Engineer: The binder covers a patch of helices and loops on PTS sugar transporter subunit IIA from Leptotrichiaceae, where nonpolar side chains lie among polar and charged ones.

The target sequence is: MFNEKNVRCIKRVFNWEAAIKEAAQPLINNGDIADIYVEKIIENTKKMGFYMVLDDYIAMPHARPEDGVKNTSIAFLKLNEAVNFGTEKVYLIFLVAAKDANTHIDILKGLMFIFQNEELKKKLIEAKTKEELLEILKGVDVK

The starting minibinder, 88 residues long, is: SRTDAEIEEVGRILKEENPNFDLEKHERAAEKMRGLPEEKRQEFLRFAKFALRMVRSAKAVFSGEPFQKFADAFKEMVEEKQEEVLSQ

Predicted starting complex, target first:
């Protein structure tokens, strides 16, 4: 579920670490995650590689519930200029904080509708404003 | 074809990541998919690759029963996708 508080559109970020930090900012500000959650995602990435790159142009940063998740939450950061996660160009960043595995699975099931819809992905990548993103996402049924 | 080979390979890798993955069912579905248009075979392949990446991403942070729940959820979704593309 996406709304005014958890969707952002910005021009660019310096690198993949900055992308994760930027994506997390609304959740940190709302108290949904602790700062350590972001640090753990970055630490995991350095140890294990870019495990969060799920498809062309899409990353889903995440860590464990015990790594500082306070409330199950999601943030969407769209970049107008891609950032590299390793060799992959990323525009669409879905940062996921889930309190448990079942909740995480439910979020992933909802996001699969976006990830598997090439026309929807194209519209999201082409959007240039938060308002355009929210309008596109308004028609998505994330049950 | 290359698409058919990739469909077979993704199934073997899904089995490696989740012992509960039904590789024989996948191989039967893959054989039936050979008769489908390239668009439908690519639709399945994209979905299966997505499922594999999701399972691997979960493995990075979850283990034991929590990981097994993730892997089995995506196993079920891949099986549903097999049926979906073959029924059209």
């Amino acid at each position: 579920m996406f709304n005014e508080k958890n969707v952002r559109c910005i021009k660019r970020v310096f690198n993949w670490e900055a992308a994760i930090k930027e994506a997390a900012q609304p959740l940190i500000n709302n108290g949904d995650i602790a700062d350590i959650y972001v640090e753990k995602i970055i630490e995991n990435t350095k140890k294990m590689g870019f495990y969060m790159v799920l498809d062309d142009y899409i990353a889903m940063p995440h860590a464990r519930p015990e790594d500082g998740v306070k409330n199950t939450s999601i943030a969407f950061l769209k970049l107008n200029e891609a950032v590299n996660f390793g060799t992959e160009k990323v525009y669409l960043i879905f940062l996921v904080a889930a309190k448990d595995a079942n909740t995480h699975i439910d979020i992933l099931k909802g996001l699969m509708f976006i990830f598997q819809n090439e026309e929807l992905k194209k519209k999201l990548i082409e959007a240039k404003t938060k308002e355009e993103l929210l309008e596109i996402l308004k028609g998505v049924d994330v049950k | 074809s290359r698409t058919d080979a990739e469909i077979e390979e993704v199934g073997r890798i899904l089995k490696e990541e989740n012992p509960n993955f039904d590789l024989e069912k996948h191989e039967r579905a893959a054989e039936k998919m050979r008769g489908l248009p390239e668009e439908k075979r690519q639709e399945f392949l994209r979905f299966a690759k997505f499922a594999l990446r999701m399972v691997r991403s979960a493995k990075a942070v979850f283990s034991g029963e929590p990981f097994q729940k993730f892997a089995d959820a995506f196993k079920e979704m891949v099986e549903e996708k097999q049926e979906e593309v073959l029924s059209q």

Analyst: All structures and binding effects here come from computation, not measurement.

Engineer: Binder Phe50, in helix 3, rests against target Leu54, Asp55, Phe115 and Gln116. Is predicted binding better or worse after F50I?

Analyst: Far better, making this the running best. Ile50 contacts target Asp55, Met112 and Phe115, while binder Ser57 and Lys81 gain hydrogen bonds. The smaller side chain probably lets the helix settle closer.

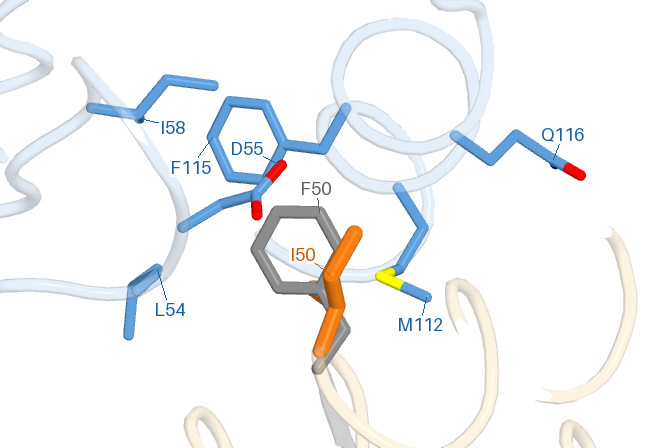
F50I, with the old side chain gray, the new one orange and target residues, including Asp55, Met112 and Phe115, blue. In every panel, a dashed line is a polar contact in that particular model; some don't hold up in repeat predictions, and the text doesn't count them.

Engineer: Binder Phe62, in a loop, touches target Pro65 and His104. Would you expect F62Y to destabilise the complex?

Analyst: No, stability likely stays the same. Tyr62 adds contact with target Ala101 and a hydrogen bond to His104, perhaps offset by bonds lost at binder Ser57.

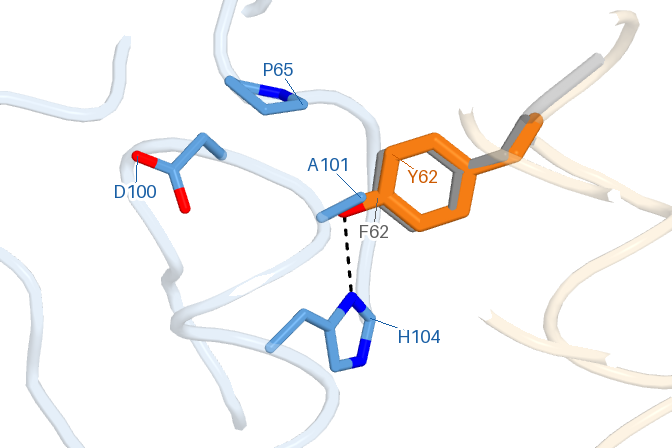
F62Y beside target Pro65, Ala101 and His104.

Engineer: Binder Phe47, in helix 3, lies against target Met112 and Gln116. Does the F47S variant retain less predicted affinity than the running best?

Analyst: Yes, it retains less. Ser47 hydrogen-bonds to target Gln116, but binder Lys81 stops doing so. Losing nonpolar contact with target Met112 is the likely cost.

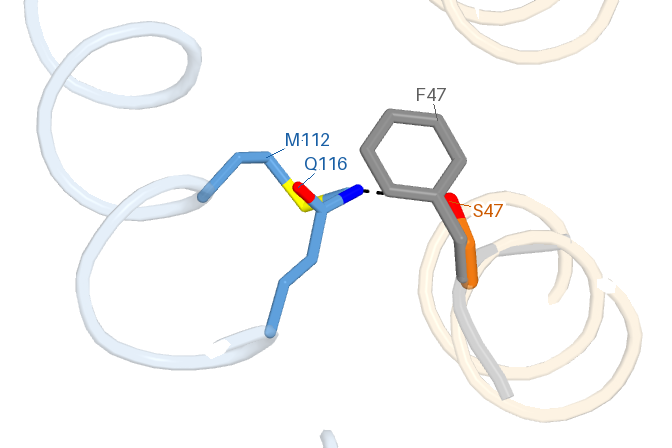
F47S beside target Met112 and Gln116.

Engineer: F47W/M54F/K69Y changes that same phenylalanine, binder Met54, which meets target Leu54, Leu108, Met112 and Phe115, and binder Lys69, which grazes Asn102 and Ile105. Is it tolerated in the predictions?

Analyst: No, much predicted affinity is lost. Trp47 keeps the old partners, Phe54 adds target Met60, and Tyr69 hydrogen-bonds to Asn102, but contacts with target Glu118, Asp55 and Met48 go. Crowding is plausible, though no single edit can be blamed.

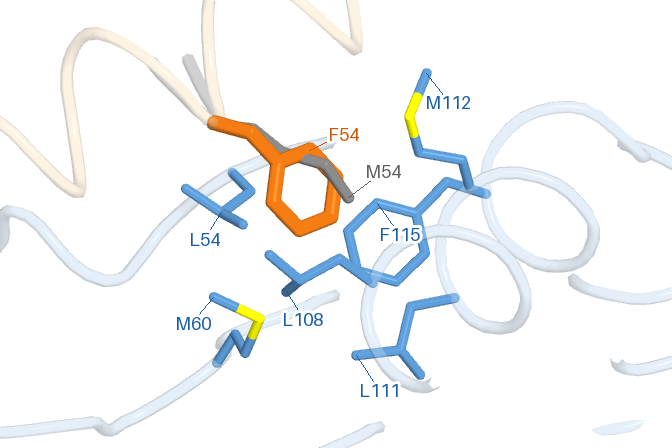
M54F among target Leu54, Met60, Leu108, Met112 and Phe115.

Engineer: Binder Pro66, in helix 4, brushes target Ala101. Is modelled binding weaker or stronger with P66S?

Analyst: Neither. Ser66 makes equally light contact, suggesting little depends on this position.

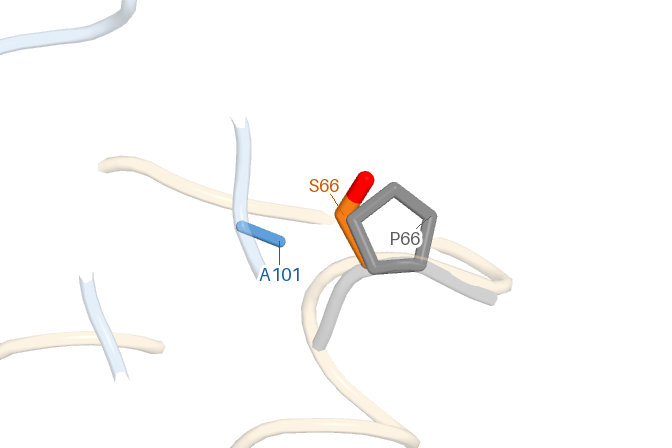
P66S near target Ala101.

Engineer: Binder Val61 touches target Tyr51, His62 and Ala63; binder Phe74 meets Leu108 and Met112; binder Lys81 hydrogen-bonds to Gln116. Is predicted binding better or worse after V61Y/F74M/K81N?

Analyst: Far worse. Tyr61 adds hydrogen bonds and reaches target Asn44 and Arg64, but Met74 has no lasting contact and Asn81 loses the bond. Crowding at 61 or the losses along helix 4 could be responsible.

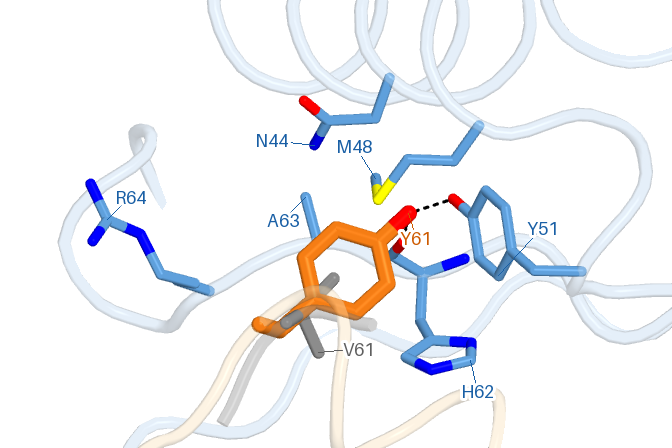
V61Y among target Asn44, Tyr51, His62 and Arg64.

Engineer: Binder Lys69, in helix 4, only skims target Asn102 and Ile105. Would you expect K69Q to destabilise the complex?

Analyst: No, stability is likely unchanged. Gln69 stays at the fringe, near those residues and target Ala101, so the charge seems dispensable.

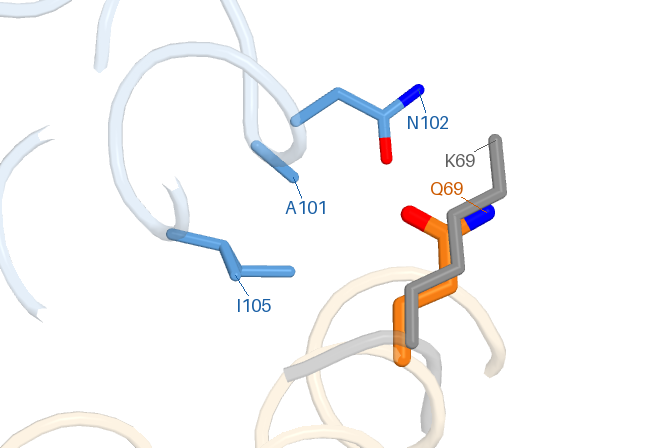
K69Q near target Ala101, Asn102 and Ile105.

Engineer: Binder Ser57, in helix 3, hydrogen-bonds to target His62 and the Tyr51 backbone. Does S57N retain less predicted affinity than the running best?

Analyst: Yes, less. Asn57 keeps the Tyr51 bond and presses against target Tyr51 and Leu54, but loses the His62 bonds. It may be too large for this spot.

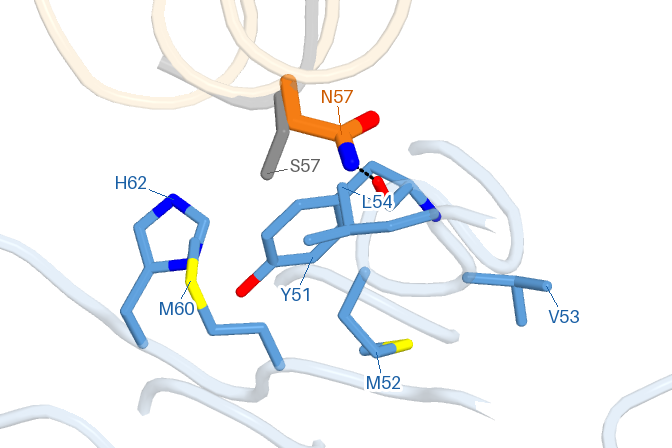
S57N among target Tyr51, Leu54 and His62.

Engineer: Binder Phe70, in helix 4, covers target His104, Ile105 and Leu108. Is F70I tolerated without loss of predicted affinity?

Analyst: Yes, predicted affinity even improves, and F70I joins F50I in the running best. Ile70 trades target Leu108 for Ala101, which binder Lys69 now contacts too. A compact side chain may fit this target helix better.

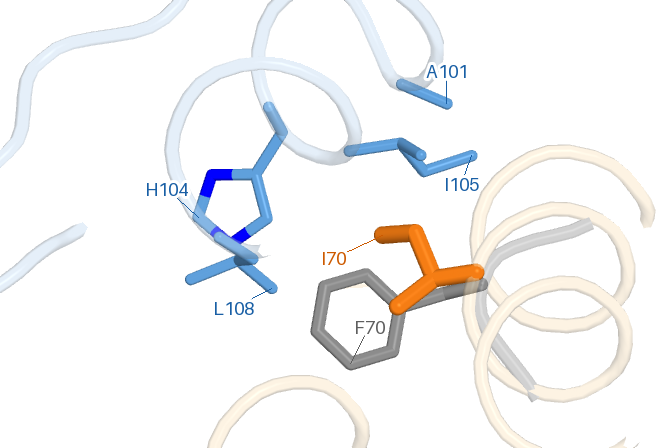
F70I against target Ala101, His104, Ile105 and Leu108.

Engineer: Binder Pro66 still just grazes target Ala101. Weaker or stronger in the predictions: the binder with P66D?

Analyst: Neither, so proline stays. Asp66 sits more firmly against Ala101, apparently to little effect.

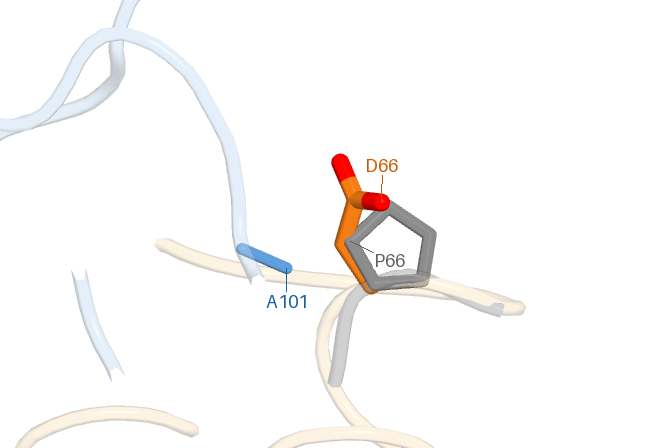
P66D beside target Ala101.

Engineer: Binder Val55 and Gln82 make no stable target contact, while Phe62 meets target Pro65 and His104. Is predicted binding better or worse after V55L/F62P/Q82L?

Analyst: Worse. None of the new residues holds a contact, and binder Ile70 loses target Ala101. Removing the aromatic ring may matter, but that edit is not isolated.

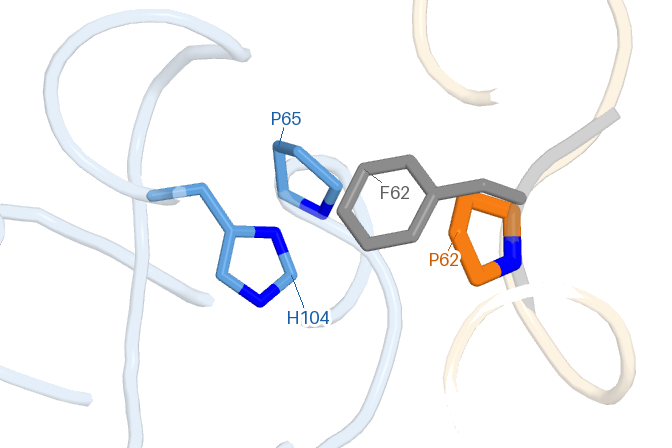
F62P near target Pro65 and His104.

Engineer: Back to binder Ser57 and its bonds to target Tyr51 and His62. Would you expect S57F to destabilise the complex?

Analyst: Yes, likely by a large margin. Phe57 touches target Tyr51, Met52, Leu54, Met60 and His62, but the hydrogen bonds vanish and binder Ala60 leaves target Met48. The ring probably wedges the surfaces apart.

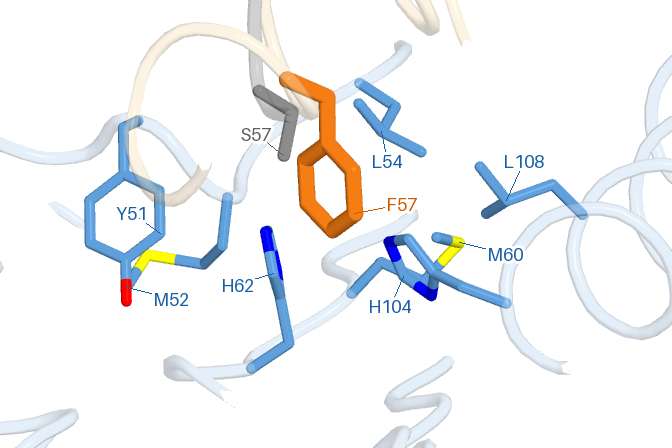
S57F among target Tyr51, Met52, Leu54, Met60 and His62.

Engineer: Binder Ile50 contacts target Asp55, Met112 and Phe115. Does I50D retain less predicted affinity than the running best?

Analyst: No, about the same, and isoleucine stays. Asp50 sits near the like charge of target Asp55, but hydrogen-bonds to Gln116, while binder Arg53 forms a salt bridge with Asp55. These may compensate, and size may matter more here than polarity.

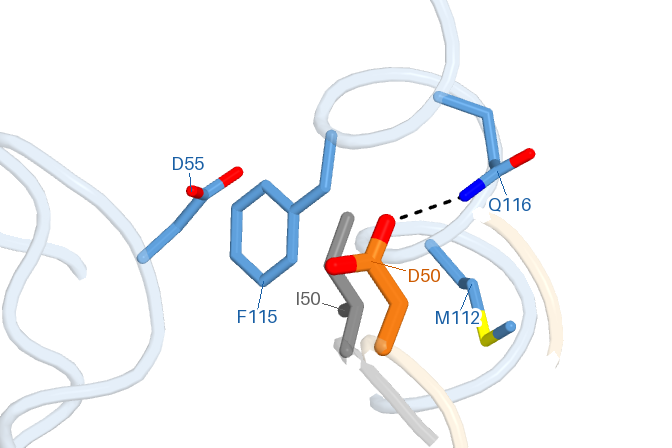
I50D among target Asp55, Met112, Phe115 and Gln116.

Engineer: S57A removes the binder hydroxyl that bonds to target Tyr51 and His62. Is it tolerated?

Analyst: Yes, with predicted affinity unchanged, though it is not carried forward. Ala57 keeps its backbone bond to target His62, and binder Arg53 pairs with target Asp55. Smallness seems to count for more than the hydroxyl.

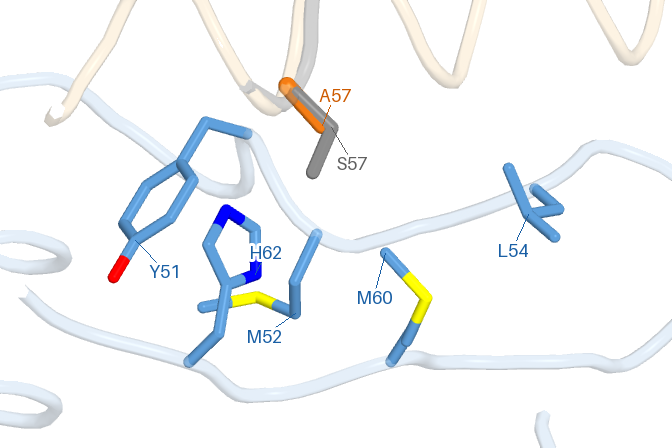
S57A near target Tyr51, Leu54 and His62.

Engineer: Binder Phe62 meets target Pro65 and His104, binder Pro66 brushes Ala101, and binder Phe74 covers Leu108 and Met112. Is modelled binding weaker or stronger with F62Y/P66D/F74I?

Analyst: Stronger, and all three enter the running best. Tyr62 keeps both partners, Asp66 contacts Ala101, and Ile74 keeps only Leu108. Binder Arg53 gains a bond to the target Val53 backbone, and binder Val61 reaches Arg64. The first two edits are neutral alone in earlier variants, which suggests either F74I or a joint effect.

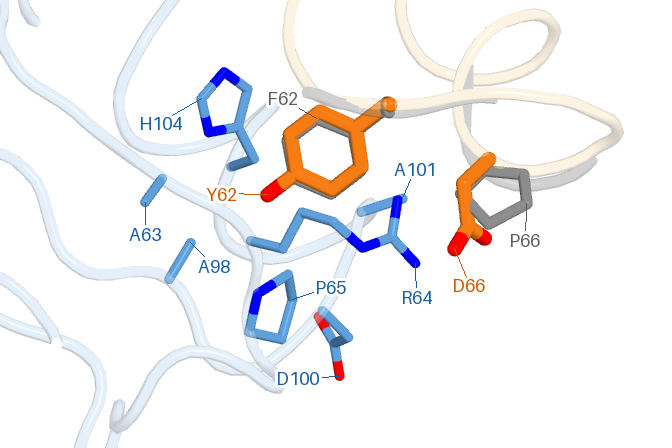
F62Y/P66D near target Pro65, Ala101 and His104.

Engineer: Binder Phe47 still lies on target Met112 and Gln116. Is predicted binding better or worse after F47L?

Analyst: Neither, it should be similar. Leu47 keeps both contacts, so a sizeable nonpolar side chain seems sufficient.

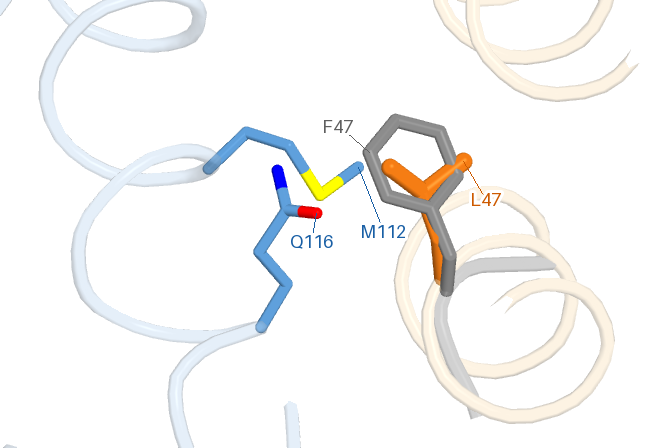
F47L beside target Met112 and Gln116.

Engineer: Binder Met77, in helix 4, leans on target Lys109. Would you expect M77D to destabilise the complex?

Analyst: Yes, it is likely destabilised. Asp77 hardly reaches Lys109 and forms no salt bridge. It is probably too short and polar to replace methionine's packing.

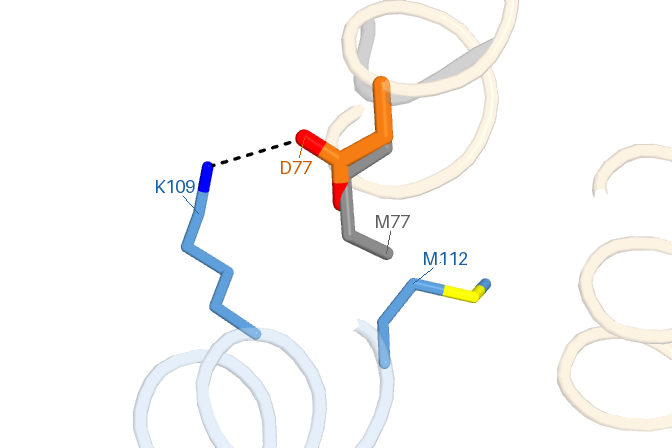
M77D near target Lys109 and Met112.

Engineer: Binder Leu23, in helix 2, has no lasting target contact; Ser57 bonds to target Tyr51 and His62, and Lys81 to target Gln116. Does L23E/S57A/K81R retain less predicted affinity?

Analyst: No, about the same. Glu23 stays uninvolved, Ala57 keeps only the His62 bond, and Arg81 merely grazes Gln116. The lost hydrogen bonds appear to contribute little.

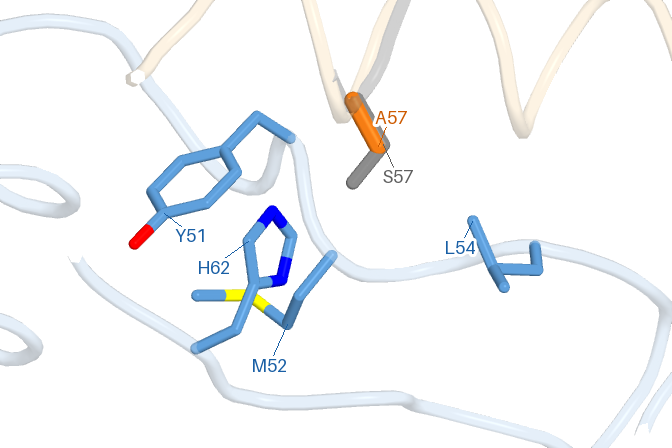
S57A beside target Tyr51, Met52, Leu54 and His62.

Engineer: Binder Arg53 touches target Leu54, bonds to the Val53 backbone and forms a salt bridge with Glu88. Binder Phe47 meets target Met112 and Gln116, and binder Met77 meets Lys109. Is F47W/R53F/M77F tolerated?

Analyst: Yes, with predicted affinity unchanged, so the running best stands. Trp47 adds target Phe113, Phe53 covers target Met52, Val53, Leu54 and Met60, and Phe77 moves to target Met112 and Phe113. New packing may balance the lost polar contacts.

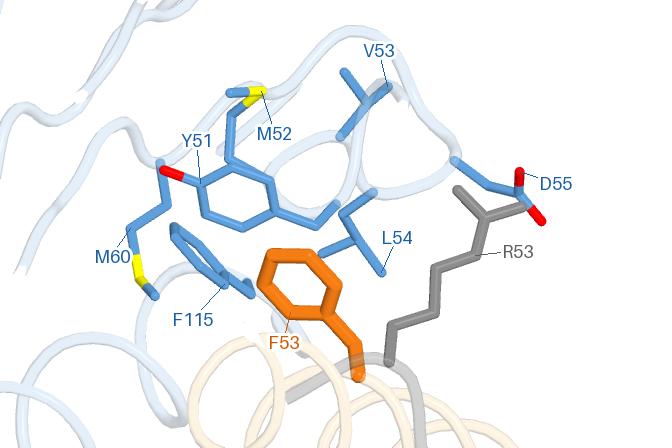
R53F against target Met52, Val53, Leu54 and Met60.

Engineer: Which design ranks highest overall?

Analyst: The one carrying F50I/F62Y/P66D/F70I/F74I, predicted to bind far better than the start, with a confidently modelled interface.

Its sequence is: SRTDAEIEEVGRILKEENPNFDLEKHERAAEKMRGLPEEKRQEFLRFAKIALRMVRSAKAVYSGEDFQKIADAIKEMVEEKQEEVLSQ

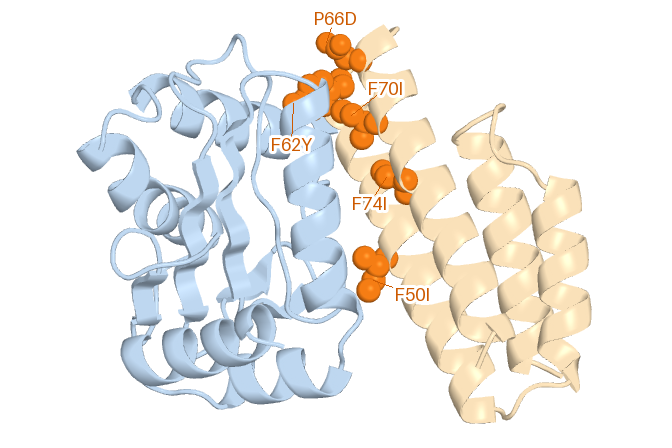
The final complex, with the target pale blue, the binder pale orange and side chains that differ from the start as orange spheres.

Engineer: What does this target want from a binder?

Analyst: The predictions favor moderately sized nonpolar side chains on binder helices 3 and 4, covering target Leu54, Ile105, Leu108, Met112 and Phe115. On the binder, that means Met54 at the centre, isoleucine over phenylalanine at 50 and 70, and possibly at 74, although aspartate also serves at 50. Position 47 suits phenylalanine or leucine, and 77 suits methionine. Position 57, facing target Tyr51 and His62, should stay as small as serine or alanine. Binder Val61 and an aromatic residue at 62 seem worth keeping, on evidence from combined edits, while 66 and 69 look permissive.

The predictions disfavor bulk at 57, serine at 47 and aspartate at 77. Larger rings at 54 and 61 also call for caution: they add contacts, yet the combined variants carrying them rank far lower.